The target is a DUF2528 family protein from Pseudomonas.

Target sequence: MNEQTSVEPSNPAAPAVPNIKRFLVKDDWKDYQVTLEVNLDRLTVERAEMINGFWTDAEDRKDEESGDVIRTVIRLAGQEVIGEMLENRGAHFTPTCNRYPAQSATMKLHSGEGWGGESEGDDYGWCGIRVIGADVQPPNFEELSLTEISQ

Starting binder sequence: SEELVEQHMNSESYREILEVKYEEARAAGDDERAAEAARRLARAEASIEGIERYFAENGLDLEEGKRRINARR

Every structure and every change in binding described here is a computer prediction, not an experimental observation.

## Mutant 1: position 16

Isoleucine in place of the binder's Glu16 gives a far poorer predicted binder than the starting design, our first template. Glu16, in helix 1, only grazes the target's Met50, yet the mutant cannot be placed reliably on the target. So faint a contact does not explain the loss, and Glu16 stays.

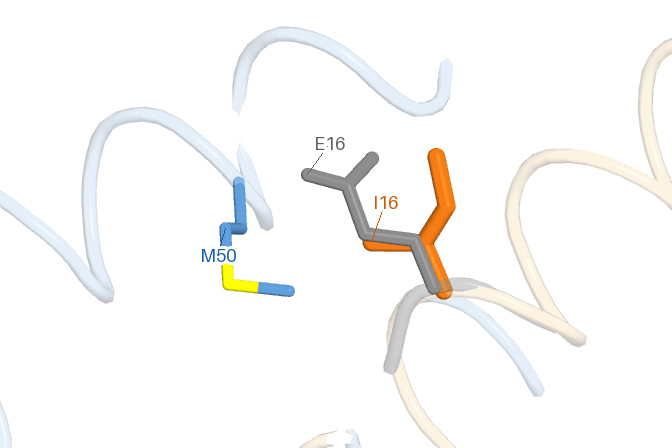
Isoleucine (orange) in place of binder Glu16 (gray), overlaid on the template's pose, with target Met50 (blue). Each close-up shows one of several predicted models, with close polar atoms joined by dashes; the text goes by what most predictions agree on, which may be fewer bonds.

## Mutant 2: position 14

With phenylalanine in place of Tyr14 in helix 1, the binder is level with the template by the score. Both rings rest against the target's Glu113 and Gly117. The replacement removes only a hydroxyl group, which suggests that the ring does the useful work here. The template is unchanged.

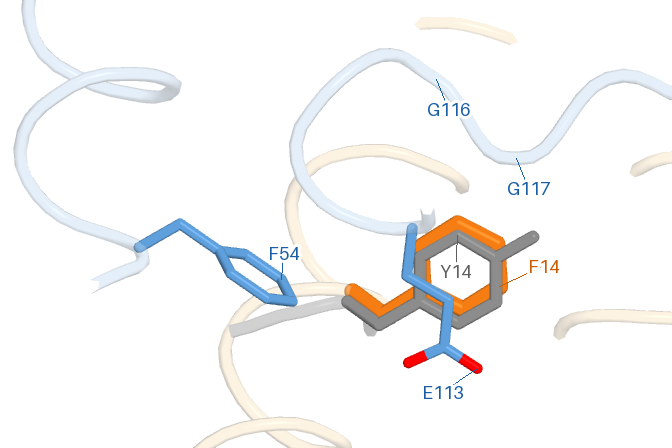
Phenylalanine in place of binder Tyr14, with target Phe54, Glu113, Gly116 and Gly117.

## Mutant 3: positions 14 and 73

A binder with lysine in place of Tyr14 and asparagine in place of Arg73 underperforms badly in silico and is set aside. It has no dependable pose. Lysine puts a flexible, charged chain where a ring lay against the target's Glu113 and Gly117. At the binder's tail, neutral asparagine cannot replace the salt bridges from Arg73 to the target's Asp57 and Asp60, and may not reach its Thr56. Either replacement, or both, could be responsible.

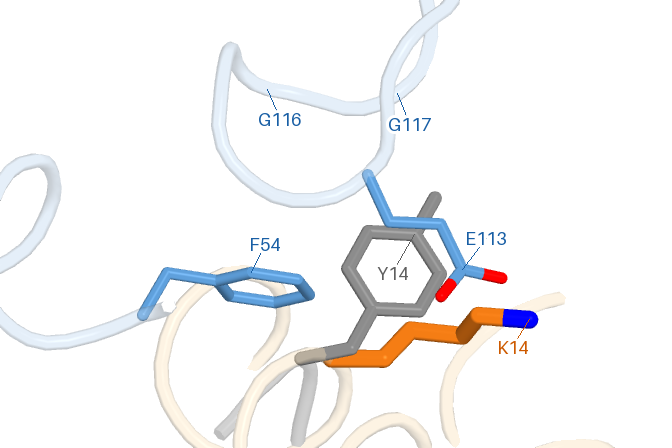
Lysine in place of binder Tyr14, overlaid on the template's pose, with target Phe54, Glu113, Gly116 and Gly117.

## Mutant 4: position 20

Phenylalanine in place of the binder's Val20 makes a better predicted binder. From helix 1, valine reaches only the target's Met50, whereas the larger ring also lies against its Glu46, Arg47 and Trp126. The ring probably fills space that valine leaves empty; even charged residues offer carbon surfaces for such packing.

Nearby, the binder's Glu24 gains packing against target Arg47 and a hydrogen bond to target Trp126, while the binder's Asn10 gains a hydrogen bond to target Glu113. This mutant becomes the template.

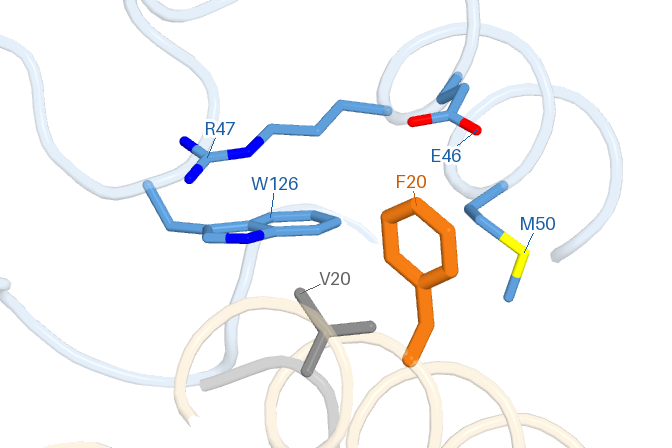
Phenylalanine in place of binder Val20, with target Glu46, Arg47, Met50 and Trp126.

## Mutant 5: position 14

Histidine in place of the binder's Tyr14 is far inferior by the score. Tyrosine sits against the target's Glu113 and Gly117, but with histidine no convincing complex emerges. Histidine is smaller and more polar, so aromatic character alone seems insufficient without a broad hydrophobic face. The template keeps Tyr14.

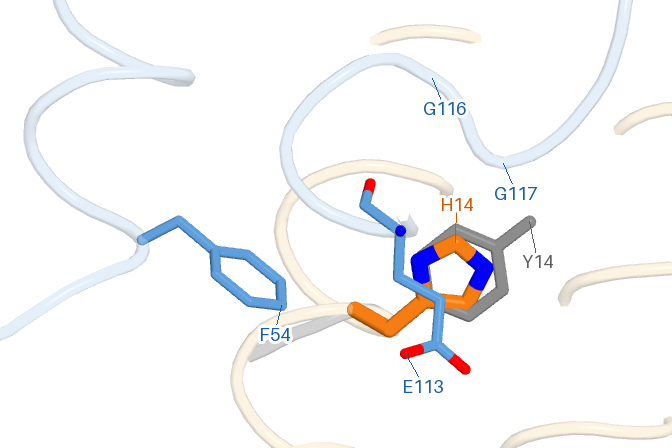
Histidine in place of binder Tyr14, overlaid on the template's pose, with target Phe54, Glu113, Gly116 and Gly117.

## Mutant 6: position 21

Putting phenylalanine in place of the binder's Lys21 yields a much poorer predicted binder, which is not kept. This helix 1 lysine lies along the target's Trp126, hydrogen-bonds to the backbone of its Gly116 and pairs with its Glu120. The mutant's placement is uncertain, but a wide, rigid ring may not fit where a slender chain does.

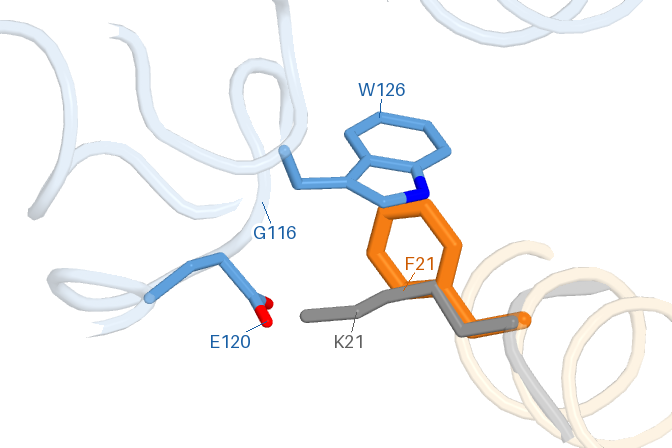
Phenylalanine in place of binder Lys21, overlaid on the template's pose, with target Gly116, Glu120 and Trp126.

## Mutant 7: position 33

With aspartate in place of Arg33 in helix 2, the binder strongly underperforms in silico. Arginine forms a salt bridge with the target's Glu120, while the mutant has no trustworthy pose. Reversing the charge sets an acid near the target's acidic Glu118 and Glu120, so repulsion is a plausible cause. Arg33 remains.

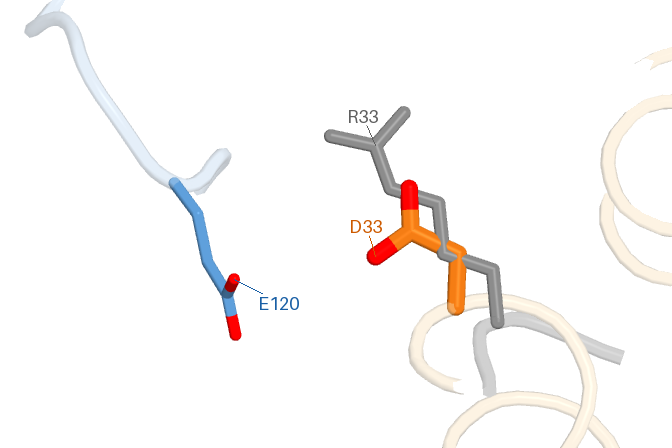
Aspartate in place of binder Arg33, with target Glu120.

## Mutant 8: position 13

Asparagine in place of the binder's Ser13 gives a comparable predicted binder. Like serine, it touches the target's Phe54 from helix 1, and it adds a hydrogen bond to that residue's backbone. An extra hydrogen bond need not help, since polar groups give up bonds to water to form it. The replacement is not carried forward.

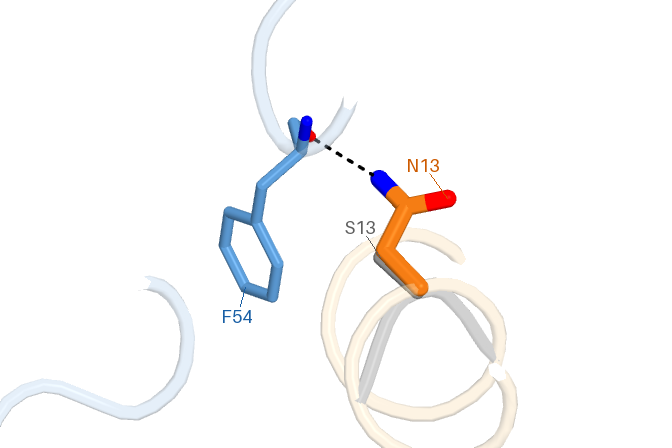
Asparagine in place of binder Ser13, with target Phe54.

## Mutant 9: position 16

The binder with arginine in place of Glu16 outperforms the template in silico and succeeds it. Glutamate merely brushes the target's Met50, and arginine just as lightly brushes its Met50 and Gly53, so direct contacts do not account for the gain. One possibility is that exchanging a negative charge for a positive one suits this glutamate-rich face of the target.

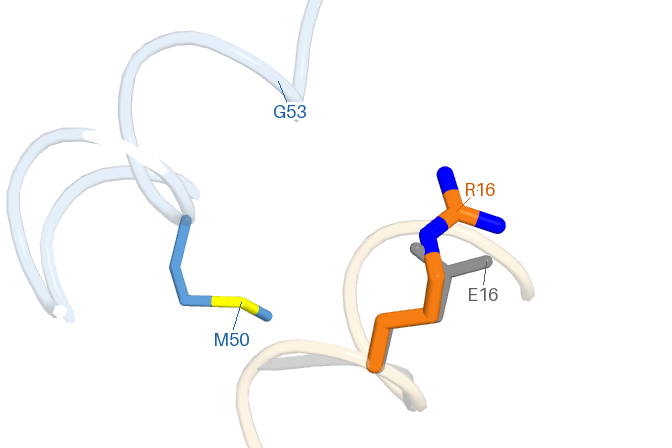
Arginine in place of binder Glu16, with target Met50 and Gly53.

## Mutant 10: position 21

Methionine in place of the binder's Lys21 roughly ties with the template by the score. It preserves the packing on the target's Trp126 but gives up the hydrogen bond to its Gly116 backbone and the salt bridges to its Glu118 and Glu120. The binder's Arg33 also loses its bridge to target Glu120, while the binder's Tyr14 picks up packing and a backbone hydrogen bond at target Gly116.

Set beside the phenylalanine result, this suggests that a flexible, unbranched shape matters more at position 21 than charge, although the new tyrosine contacts may compensate. Lys21 stays.

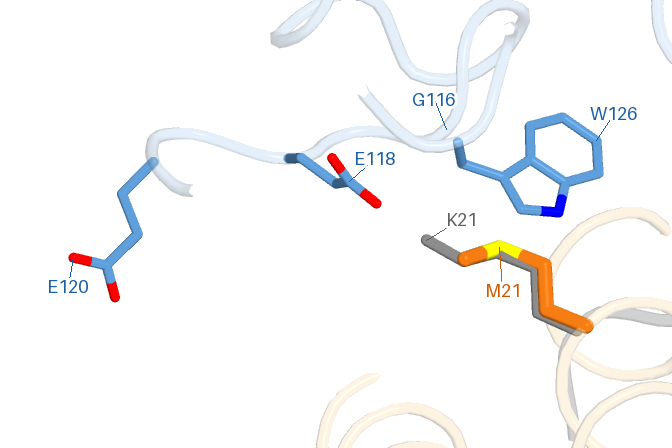
Methionine in place of binder Lys21, with target Gly116, Glu118, Glu120 and Trp126.

## Mutant 11: position 14

Phenylalanine in place of the binder's Tyr14, now alongside Arg16 and Phe20, performs on a par with the template in silico. The ring still meets the target's Glu113 and Gly117. The binder's Arg40 gains a hydrogen bond to the backbone of target Gly117, while the binder's Lys21 and Arg33 lose their salt bridges to target Glu120. These shifts may cancel or simply matter little, and the template stands.

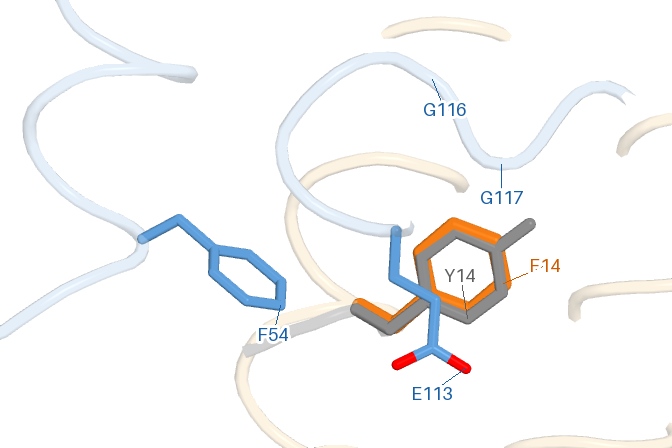
Phenylalanine in place of binder Tyr14, with target Phe54, Glu113, Gly116 and Gly117.

## Mutant 12: positions 13 and 14

Glycine in place of Ser13, together with phenylalanine in place of Tyr14, makes the binder superior by the score. Both replacements enter the template. Glycine has only a glancing contact with the target's Phe54, where serine packed, and the ring keeps its place against target Glu113 and Gly117. Again, binder Arg40 gains its bond to the target's Gly117 backbone, and binder Lys21 and Arg33 lose their bridges to target Glu120.

Since phenylalanine alone makes no difference on the same template, the gain points to glycine, at least in this pairing. The contacts do not show why; perhaps removing the side chain lets the helix settle more comfortably.

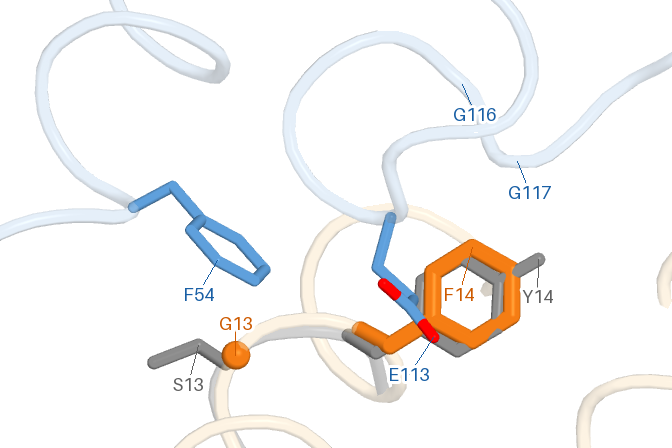
Glycine in place of binder Ser13 and phenylalanine in place of binder Tyr14, with target Phe54, Glu113, Gly116 and Gly117.

## Mutant 13: positions 14 and 16

Methionine in place of the binder's Phe14 and glutamine in place of its Arg16 produce a far poorer predicted binder, and neither is kept. The mutant has no well-defined pose. It lacks both the ring that lay on target Glu113 and Gly117 and the positive side chain that skimmed target Met50, Gly53 and Phe54. Earlier mutants suggest that both positions are sensitive, so the blame cannot be assigned.

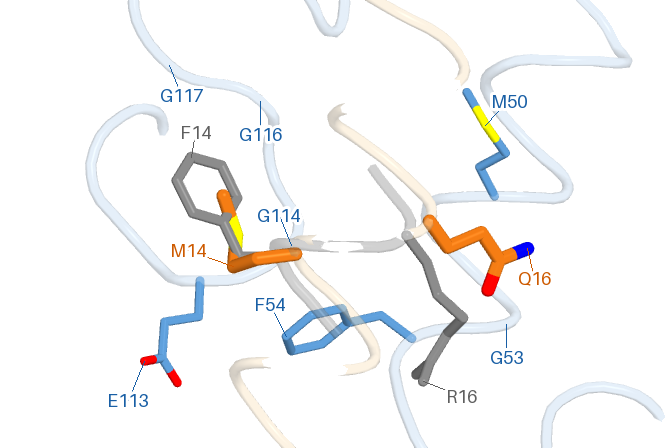
Methionine in place of binder Phe14 and glutamine in place of binder Arg16, with target Met50, Gly53, Phe54, Glu113, Gly114, Gly116 and Gly117.

## Mutant 14: position 24

Isoleucine in place of the binder's Glu24 is markedly inferior by the score. This helix 1 glutamate packs against the target's Arg47, forms a salt bridge with it and hydrogen-bonds to the target's Trp126. Isoleucine can make neither polar interaction, which probably explains why no reliable complex is predicted. Glu24 is retained.

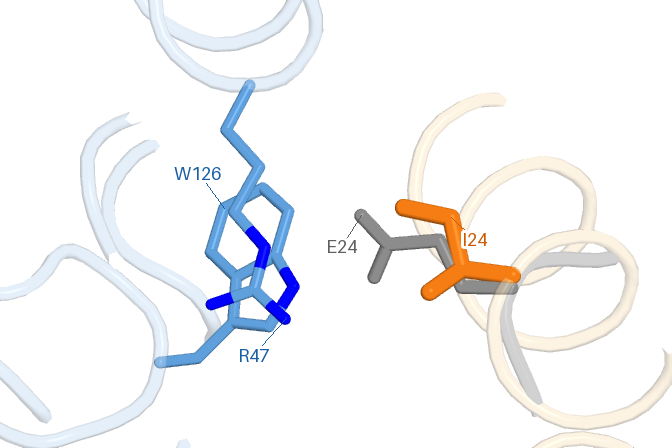
Isoleucine in place of binder Glu24, overlaid on the template's pose, with target Arg47 and Trp126.

## Mutant 15: position 37

With leucine in place of Ala37, the binder about matches the template in silico. Neither side chain makes lasting contact with the target from this helix 2 position. A salt bridge appears between binder Arg33 and target Glu118 without evident benefit, and alanine stays.

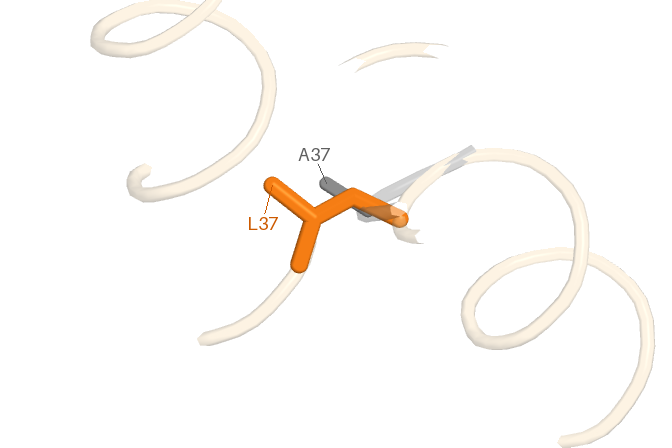
Leucine in place of binder Ala37, with no target residue close enough to draw.

## Mutant 16: position 68

Glutamate in place of the binder's Arg68 gives an essentially equivalent predicted binder and is not adopted. In helix 3, neither residue consistently touches the target, which is probably why this charge reversal is tolerated when the one at position 33 is not.

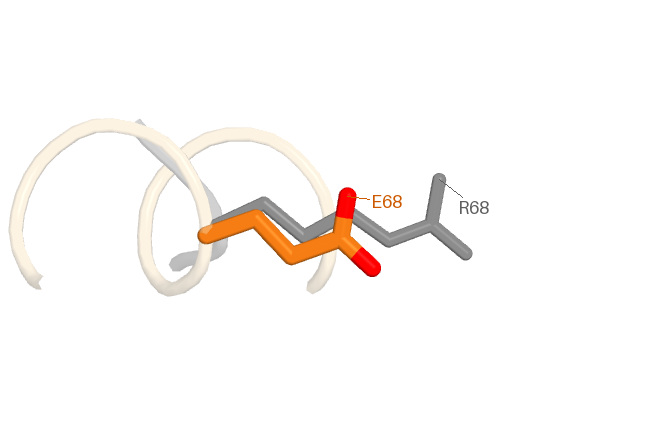
Glutamate in place of binder Arg68, with no target residue near enough to show.

## Mutant 17: position 20

The binder carrying lysine in place of Phe20 underperforms severely in silico. The ring nestles among the target's Glu46, Arg47, Met50 and Trp126, whereas the mutant cannot be positioned with confidence. Lysine likely offers too little hydrophobic surface and brings a positive charge close to target Arg47. The template keeps Phe20.

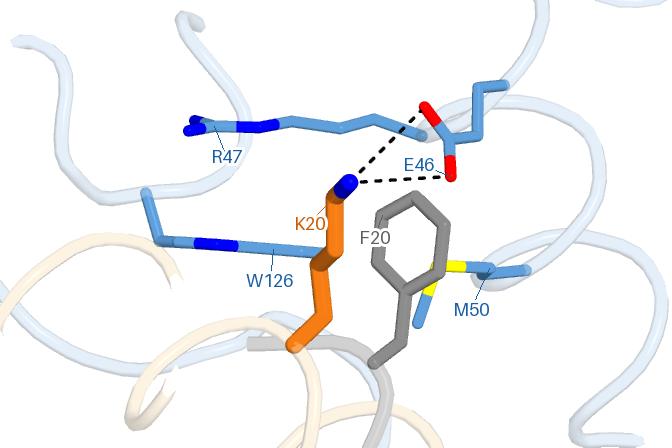
Lysine in place of binder Phe20, with target Glu46, Arg47, Met50 and Trp126.

## Mutant 18: positions 13 and 17

Arginine in place of both Gly13 and Ile17 leaves the binder far inferior by the score, and it is discarded. In the template, glycine sits lightly by the target's Phe54, and isoleucine, also in helix 1, presses on its Met50 and Trp126. No credible pose remains in the mutant. Long, charged chains probably suit this hydrophobic patch poorly, though their separate effects are unknown.

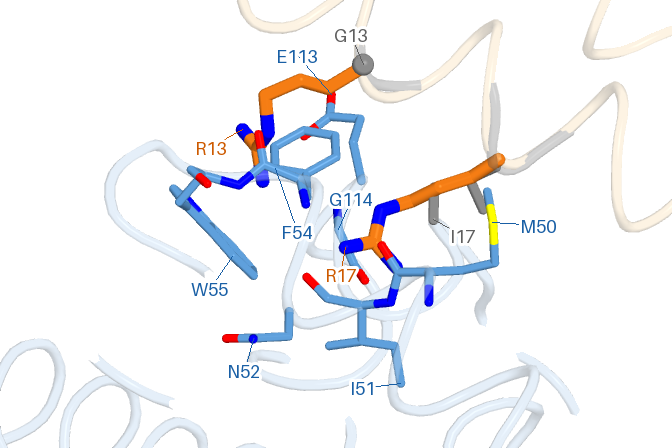
Arginine in place of binder Gly13 and Ile17, overlaid on the template's pose, with target Met50, Ile51, Asn52, Phe54, Trp55, Glu113 and Gly114.

## Mutant 19: position 7

Arginine in place of the binder's Gln7 is about even with the template by the score. Although it belongs to helix 1, this position has no persistent target contact with either residue, so added positive charge does not seem to help just anywhere. The template is unchanged.

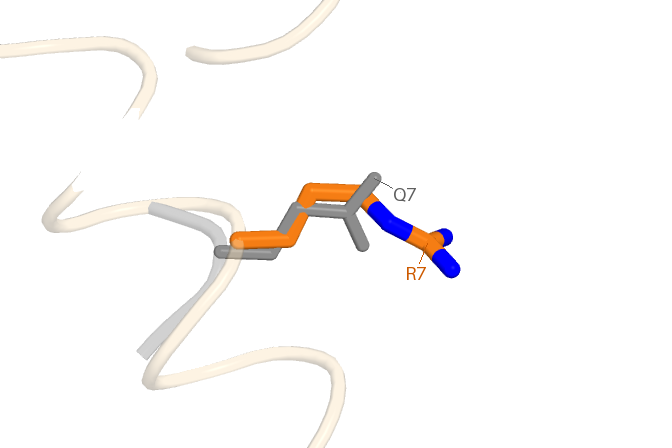
Arginine in place of binder Gln7, with no target residue close enough to draw.

## The final design and what the target favors

The best design is mutant 12, a far better predicted binder than the start, with a confidently modelled interface. It carries glycine in place of Ser13, phenylalanine in place of Tyr14, arginine in place of Glu16 and phenylalanine in place of Val20.

Final binder sequence: SEELVEQHMNSEGFRRILEFKYEEARAAGDDERAAEAARRLARAEASIEGIERYFAENGLDLEEGKRRINARR

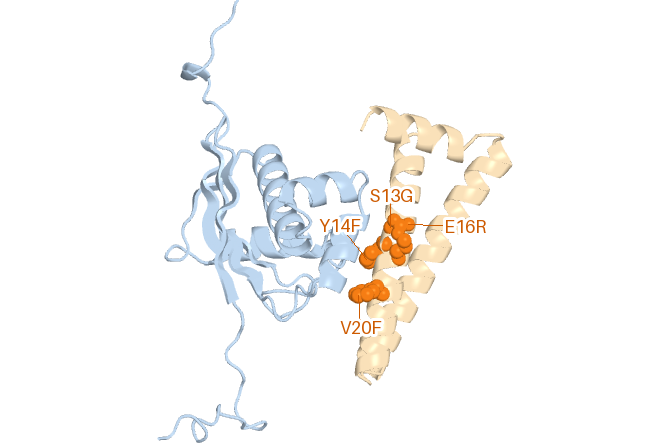
The final complex, with the target in pale blue, the binder in pale orange and the side chains that differ from the start as orange spheres.

The predictions favor an interface carried by binder positions 14, 17, 20, 21 and 24, along one face of helix 1. Position 14 suits phenylalanine or tyrosine, lying against target Glu113 and Gly117. The binder's hydrophobic Ile17 and large Phe20 ring cover target Met50 and Trp126. Position 21 suits a slender chain, lysine or methionine, along that same tryptophan, and position 24 suits a glutamate that engages both it and target Arg47. From helix 2, binder Arg40 adds a hydrogen bond to the target's Gly117 backbone. At the rim, glycine is favored at binder position 13, alongside Phe14, and arginine at 16.

In the binder, the predictions argue against histidine at 14, isoleucine at 16 or 24, lysine at 20, a bulky ring at 21 and an acid at 33, facing the target's glutamates. They favor well-fitted hydrophobic packing with compatible charges around it, and show no benefit from the replacements tried away from the interface.